# Editing a nanobody against bacterial RecX

The target is the bacterial regulatory protein RecX, or possibly one domain of it: MLHWIKKRTTLKSYARQLPLFLKKRYGKHKRYSAEEIKTSIQKAGFDNSFIEYAYAIFMSRTEFGGLKQKNQDIEDYDTLRKKIAKSFFSGNTSFTIHDVLESAFIPKK

The starting binder is a 115-residue nanobody: QVQLVESGGALVQPGGSLRLSCAASGFTLDDGTMRWYRQAPGKEREWVAGMELDDGRTSYEDSVKGRFTISRDDARNTVYLQMNSLKPEDTAVYYCNVIRDGSYWGQGTQVTVSS

The predicted pose of the binder on its target:
């Protein structure tokens, strides 16, 4: 699979499917921890190659800042959110977990 | 250093009430997401209730709605879980958790509901 197709497919799973897994396991919140996000990606079987985008969607700015201080190679919070917003939220970089959950794909029960 | 200490767990009869406390130190209750979890023997830890500290908005797992209430006392830097109409299935170790610049857990307090 070409890298850009894999990235687009993976980011779509983070924006459209992962929110439902997080809500089911951990409840509806304004933020989730890095561990909760990583665990949900692993248990749902999503590709983890772009996990910093999931962190930018679901973590608070404060917690992401702490993560970035420990790993300077990741892009900053605002850059990652801008890319997500362009693709999935009509350019709105102020999207919330509520907005993400409202746009999430609800599979058949 | 962020610390959370739960207290108030006890043995109660079905239909009884308890109030759990989560005393926070090392941060103020002005930002973050505070949550209560519980873990019954042989089960995974499950979310029970949550509060967004910046605006006070609360949320509850379906089985506890109407019976449990999360609240706070900023002067005591403490979050509470008022548990009413307790049932045997509420038996668990209850943990408080906060998400701020990381995720922090208390040690847990045992609640037992038995006739």
């Amino acid at each position: 699979m070409l890298h850009w197709i894999k990235k687009r497919t993976t980011l779509k799973s983070y924006a459209r499917q992962l929110p439902l897994f997080l809500k089911k396991r951990y409840g509806k919140h304004k933020r989730y921890s890095a561990e909760e996000i990583k665990t949900s990606i692993q248990k749902a079987g999503f590709d983890n190659s772009f996990i910093e985008y999931a962190y930018a969607i679901f973590m608070s700015r404060t917690e992401f800042g702490g993560l970035k201080q420990k790993n300077q190679d990741i892009e900053d919070y605002d850059t990652l959110r801008k890319k997500i917003a362009k693709s999935f939220f009509s350019g709105n970089t102020s999207f919330t977990i509520h907005d993400v959950l409202e746009s999430a794909f609800i599979p058949k029960k | 250093q962020v610390q959370l200490v739960e207290s108030g767990g006890a043995l109660v009869q079905p239909g009884g009430s308890l109030r759990l406390s989560c005393a926070a130190s090392g941060f103020t209750l002005d930002d973050g997401t505070m949550r209560w979890y519980r873990q019954a023997p042989g089960k995974e830890r499950e979310w029970v209730a949550g509060m967004e500290l910046d605006d006070g908005r609360t949320s509850y797992e379906d089985s506890v709605k109407g019976r449990f209430t999360i609240s706070r006392d900023d002067a005591r830097n403490t979050v509470y879980l008022q548990m009413n109409s307790l049932k045997p299935e509420d038996t668990a170790v209850y943990y408080c958790n906060v998400i701020r610049d990381g995720s922090y857990w208390g040690q847990g307090t045992q609640v037992t509901v038995s006739s």

Residues are numbered sequentially along each chain, not by an antibody scheme. All structures and binding outcomes here are computational estimates, and none has been measured.

The nanobody sits against a basic target loop running from Gly27 to Ser33. From CDR1, its Asp31 and Thr33 meet the target's Arg31, while its Arg35 reaches the target's His29 and Glu36. Its CDR2 surrounds the target's Lys30 with Glu52, Asp54 and Asp55, and Ile99 in CDR3 rests on the target's Arg31 and Tyr32. Framework residues Tyr37, Glu44 and Trp47 cover the target's Arg25, Tyr26 and their neighbors.

Each mutant is built on and compared with the template, meaning the best design so far. Edits always refer to the binder.

1. R35A removes a CDR1 arginine that hydrogen bonds to and packs on the target's His29 and forms a salt bridge with its Glu36. The edit is predicted to weaken binding and is dropped. The mutant has no reliable pose, probably because alanine offers neither the reach nor the charge for those contacts.

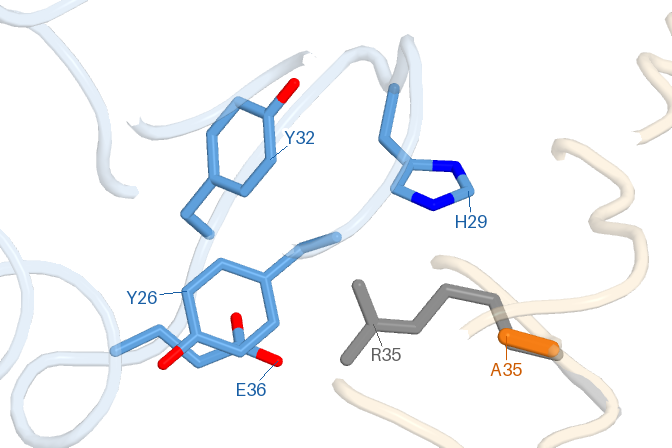
R35A laid onto the template's pose near target Tyr26, His29, Tyr32 and Glu36, with the old side chain gray, the new one orange and target residues blue. These views use one predicted model apiece and draw its polar contacts as dashes; a bond that most other predictions lack is treated as absent in the text.

2. R35L replaces the same arginine, while E52R replaces a glutamate that lies against the target's Lys30 and hydrogen bonds to its backbone. This mutant is a poorer predicted binder, with uncertain placement, so the template stays. Either edit could be responsible: leucine cannot pair with the target's Glu36, and the new arginine brings positive charge to a basic loop.

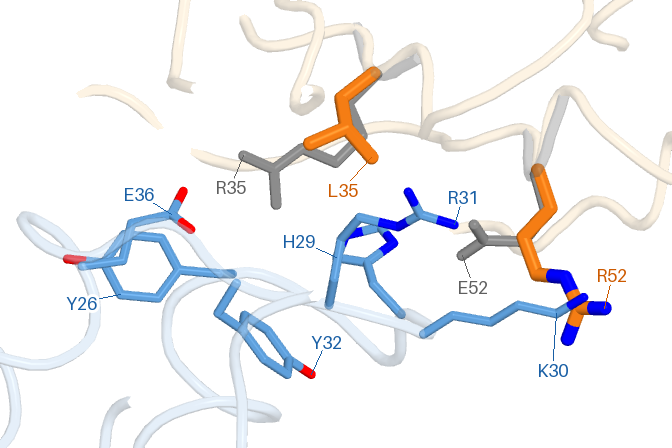
R35L and E52R laid onto the template's pose near target His29, Lys30, Arg31 and Glu36.

3. S59N and R100L change two peripheral residues. Ser59 in CDR2 grazes the target's Lys28 and His29, and Arg100 in CDR3 brushes its Ser60 and Glu63. The pair is predicted to be beneficial and enters the template. The binder's Asn59 now hydrogen bonds to the target's Lys28 backbone, while its Leu100 stays in light contact. The longer amide side chain may explain the gain, but neither edit is tried alone.

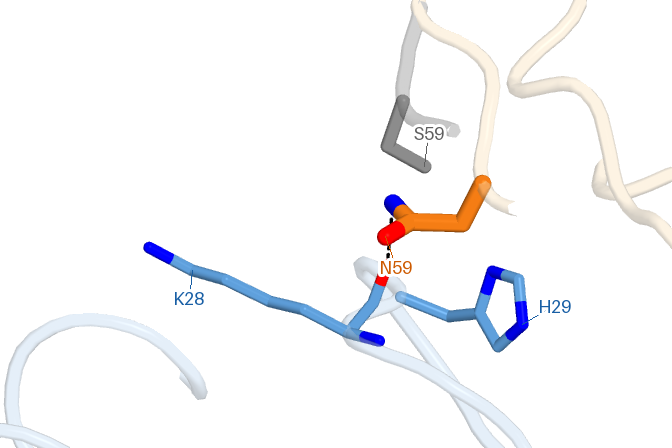
S59N beside target Lys28 and His29.

4. L100K puts lysine in place of the leucine that skims the target's Ser60, Thr62 and Glu63. Predicted binding weakens sharply, and leucine stays. No dependable pose emerges. Such light contacts do not explain the loss, and charge alone is unconvincing, since the starting design has arginine here.

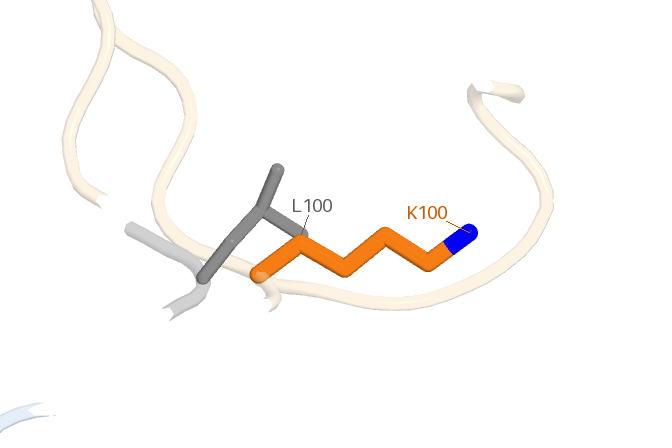
L100K laid onto the template's pose, with no target residue near enough to draw.

5. T33S, I99T and G102Y come together. The binder's Thr33 packs on the target's His29 and Arg31 and hydrogen bonds to the latter. Its Ile99 lies on the target's Arg31, Tyr32 and Ser33, and its Gly102 just reaches the target's Glu63. The combination is predicted to be strongly deleterious and is discarded. With the pose unresolved, lost packing from the smaller side chains and crowding by tyrosine are both possible causes.

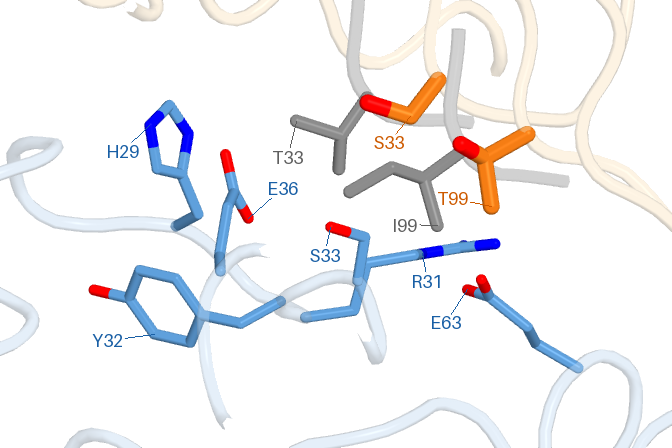
T33S and I99T near target His29, Arg31, Tyr32, Ser33 and Glu63.

6. R35N replaces the partner of the target's Glu36, and L100S shrinks the leucine at the edge of the site. The result is a much poorer predicted binder and is not kept. It has no convincing pose. Asparagine cannot make the salt bridge, which fits the earlier losses at binder position 35, though the serine may contribute too.

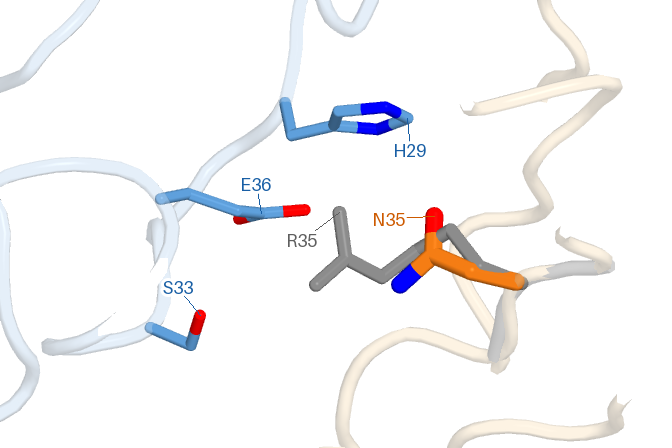
R35N laid onto the template's pose near target His29, Ser33 and Glu36.

7. G50D adds an acidic side chain to a CDR2 glycine in faint contact with the target's His29. This is predicted to weaken binding greatly, so glycine remains. The model cannot place the mutant with confidence. There may be too little room here for a side chain, even one whose charge suits the loop.

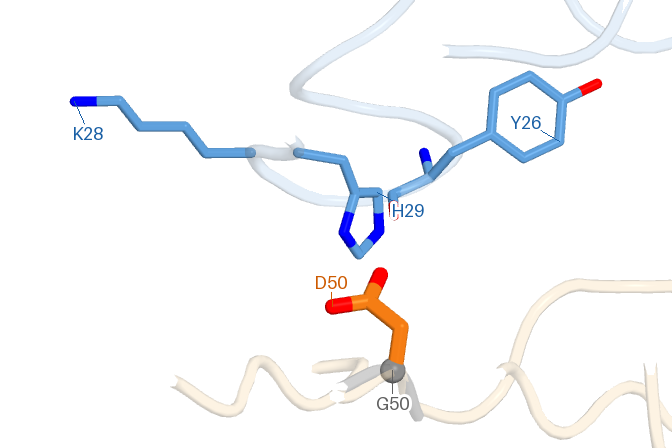
G50D laid onto the template's pose near target Tyr26, Lys28 and His29.

8. T33D, E52L and D54W all face the basic loop. In the template, Thr33 contacts the target's His29 and Arg31, Glu52 packs on and hydrogen bonds to its His29 and Lys30, and Asp54 forms a salt bridge with that lysine. The set is predicted to be highly deleterious and is left behind. No trustworthy pose results. Stripping acids from around the target's Lys30 is a plausible cause, but the edits cannot be separated.

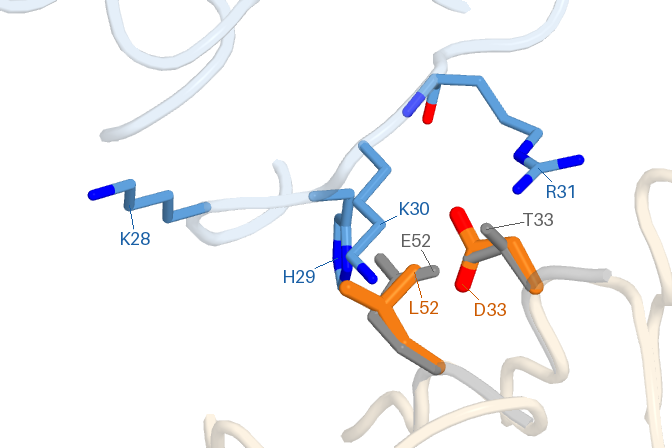
T33D and E52L laid onto the template's pose near target Lys28, His29, Lys30 and Arg31.

9. G50N, D101F and G102L alter the glycines near the target's His29 and Glu63, plus an aspartate resting on its Thr62. This mutant is a far poorer predicted binder, and the template is unchanged. Its position on the target is unclear. Every edit adds bulk, so crowding or lost backbone freedom could be at work.

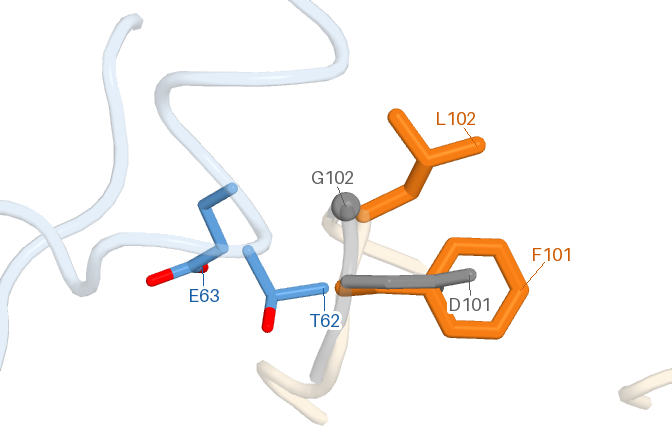
D101F and G102L near target Thr62 and Glu63.

10. D101T changes only the CDR3 aspartate that packs on the target's Thr62. It is predicted to strengthen binding, and the mutant becomes the template. Threonine packs on the same residue, so no new contact explains the gain. Removing a negative charge near the target's Glu63 may help.

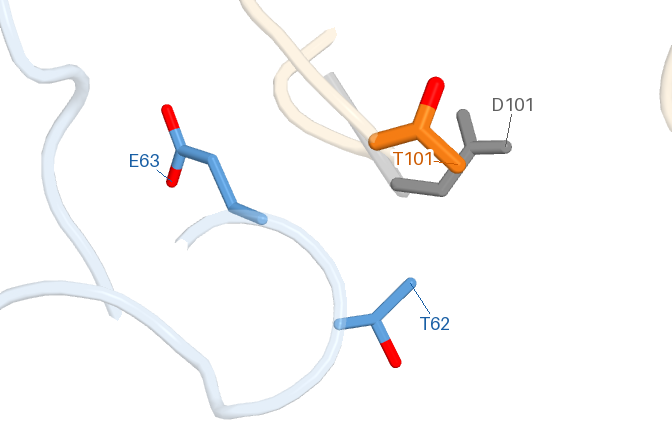
D101T beside target Thr62 and Glu63.

11. D54R reverses the charge of an aspartate paired with the target's Lys30. The predicted effect is severely deleterious, and aspartate is retained. The mutant lacks a reliable pose, most likely because an attraction has become a repulsion. Made alone, this edit is the clearest evidence that this spot favors an acid.

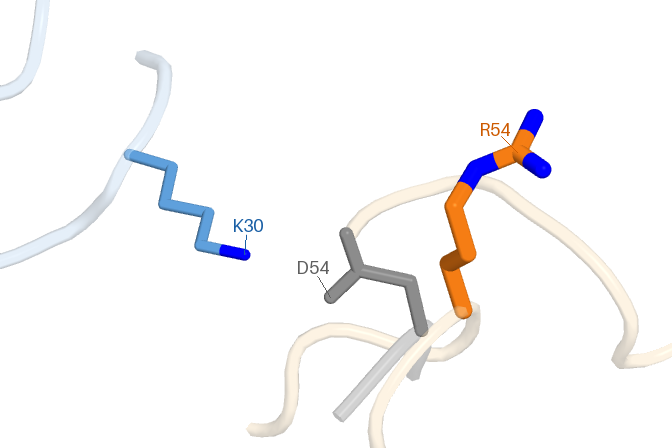
D54R beside target Lys30.

12. L100K returns, now next to the binder's Thr101, with the leucine still only brushing the target's Ser60, Thr62 and Glu63. Again it is a much poorer predicted binder and is set aside. The pose is uncertain and the contacts offer no explanation, although an effect on the shape of CDR3 is conceivable.

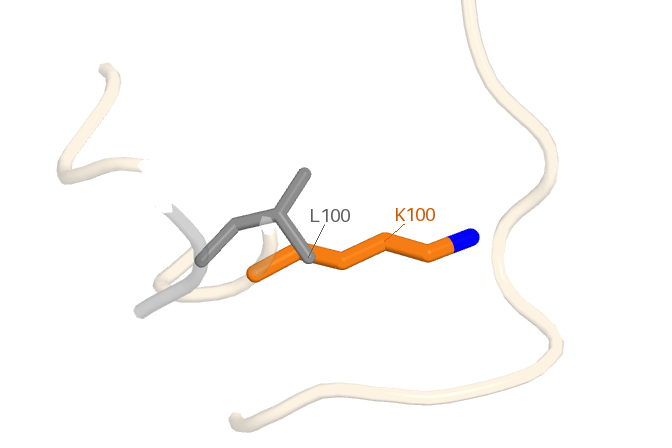
L100K, with no target residue within drawing range.

13. L53F, R57Y and T101D span CDR2 and CDR3. The binder's Leu53 has no steady target contact, its Arg57 sits near the like-charged target Lys28, and its Thr101 packs on the target's Thr62. Together they are predicted to be beneficial, and all are carried forward. The new Tyr57 hydrogen bonds to the target's Lys28 backbone, Phe53 makes no lasting contact, and the restored Asp101 skims the target's Thr62, Glu63 and Gly66. The target's Arg31 also shifts partners, gaining a salt bridge with the binder's Glu52 and a backbone hydrogen bond with its Arg35. Meanwhile the binder's Ile99 leaves that arginine, and its Thr33 loses its hydrogen bond there and its packing on the target's His29. Relieving repulsion at binder position 57 is a plausible source of the gain, but no mutant isolates it.

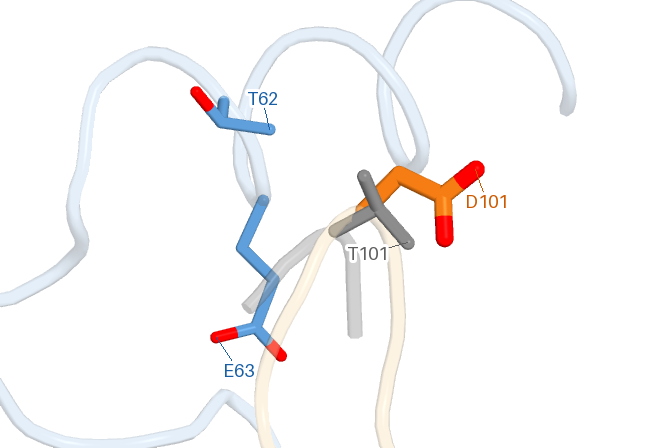
T101D beside target Thr62 and Glu63.

14. T33Y enlarges a CDR1 threonine that now packs only on the target's Arg31. The mutant is a far better predicted binder and takes over as the template. Tyrosine keeps that packing and hydrogen bonds to the backbone of the target's Tyr32 and Ser33. The target's Arg31 also gains a hydrogen bond from the binder's Gly32 backbone and packing from its Glu52. The ring probably gives the arginine a broad surface while carrying a hydroxyl farther than threonine can.

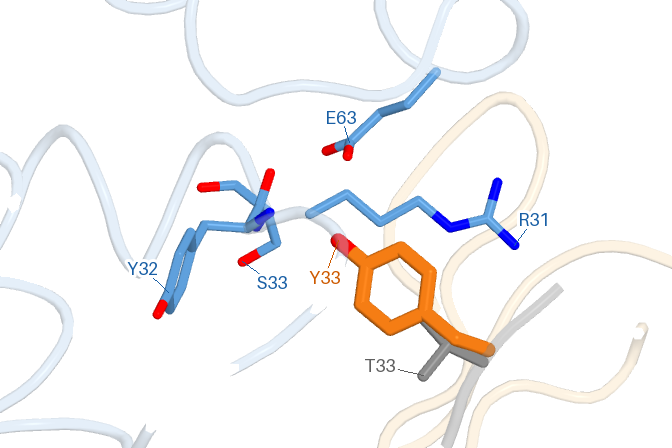
T33Y among target Arg31, Tyr32, Ser33 and Glu63.

15. Y33E replaces the tyrosine that holds the target's Arg31 and the backbone just after it, while G50S adds a small side chain near the target's His29. The pair is predicted to weaken binding drastically and is not adopted. No clear pose is found. Glutamate could complement arginine's charge but lacks the ring and hydroxyl, and serine may crowd binder position 50, so either could be the cause.

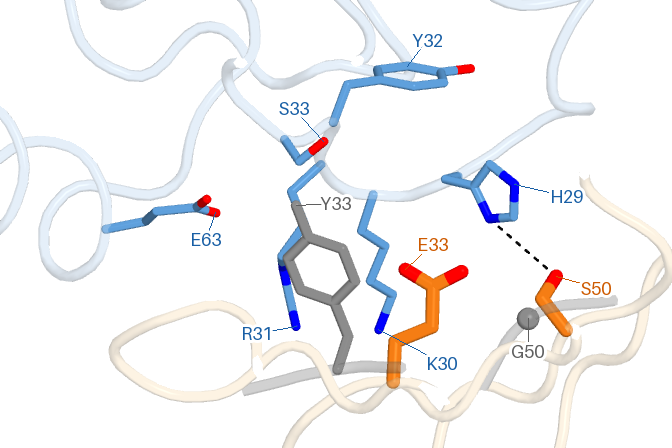
Y33E and G50S near target His29, Lys30, Arg31, Tyr32 and Ser33.

16. I99L swaps the isoleucine now packed on the target's Ser33 and Glu63 for its isomer. The edit is predicted to be strongly deleterious, so isoleucine stays. The mutant cannot be placed reliably. Since size and hydrophobicity hardly change, branching close to the backbone may matter for packing or loop shape.

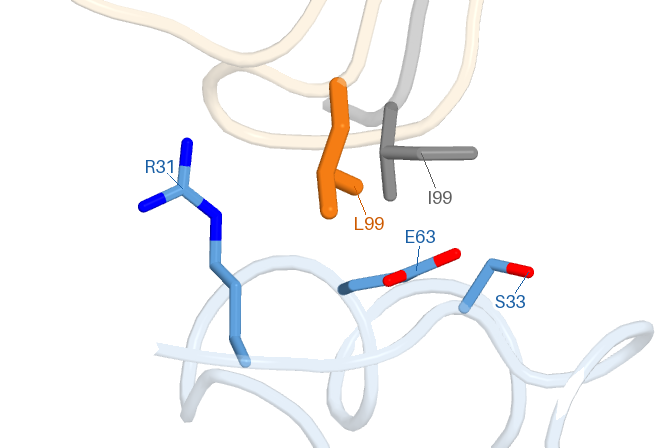
I99L near target Arg31, Ser33 and Glu63.

The best design overall is mutant 14, which carries T33Y, L53F, R57Y, S59N and R100L. It is a far better predicted binder than the start, with a confidently modelled interface: QVQLVESGGALVQPGGSLRLSCAASGFTLDDGYMRWYRQAPGKEREWVAGMEFDDGYTNYEDSVKGRFTISRDDARNTVYLQMNSLKPEDTAVYYCNVILDGSYWGQGTQVTVSS

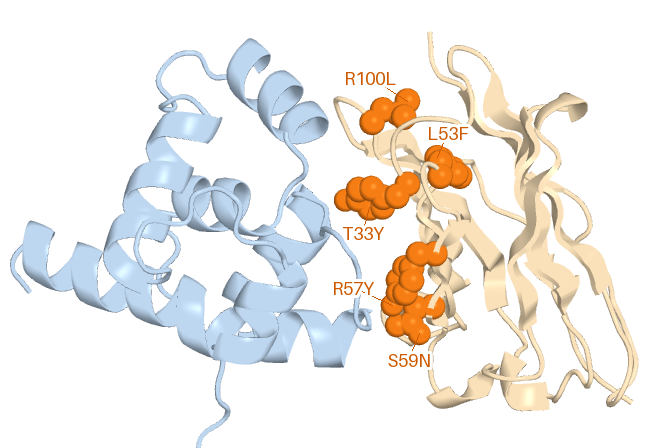
The final complex, with the target pale blue, the binder pale orange and side chains that differ from the start as orange spheres.

The predictions favor a binder that grips the target's Lys28 to Ser33 loop through both its charges and its backbone. That means acids at binder positions 52, 54 and 55 around the target's Lys30 and Arg31, tyrosine at binder position 33, and arginine at binder position 35 to reach the target's Glu36. Neutral hydrogen bonding side chains at binder positions 57 and 59 suit the target's Lys28 backbone, though each arrives with other edits. In CDR3, the models prefer isoleucine to leucine at position 99 and leucine to lysine at position 100, whose backbone bonds to the target's Glu63.

The binder's Tyr37, Glu44 and Trp47 hold the target's Arg25 and Tyr26 region, and its Ser103 and Trp105 meet the target's Glu35, but none of these is varied. The predictions argue against placing positive charge opposite the target's Lys30, shortening the binder's Arg35, or giving its Gly50 a side chain. Additions at the binder's Gly102 also fare poorly, although they are only seen in combination.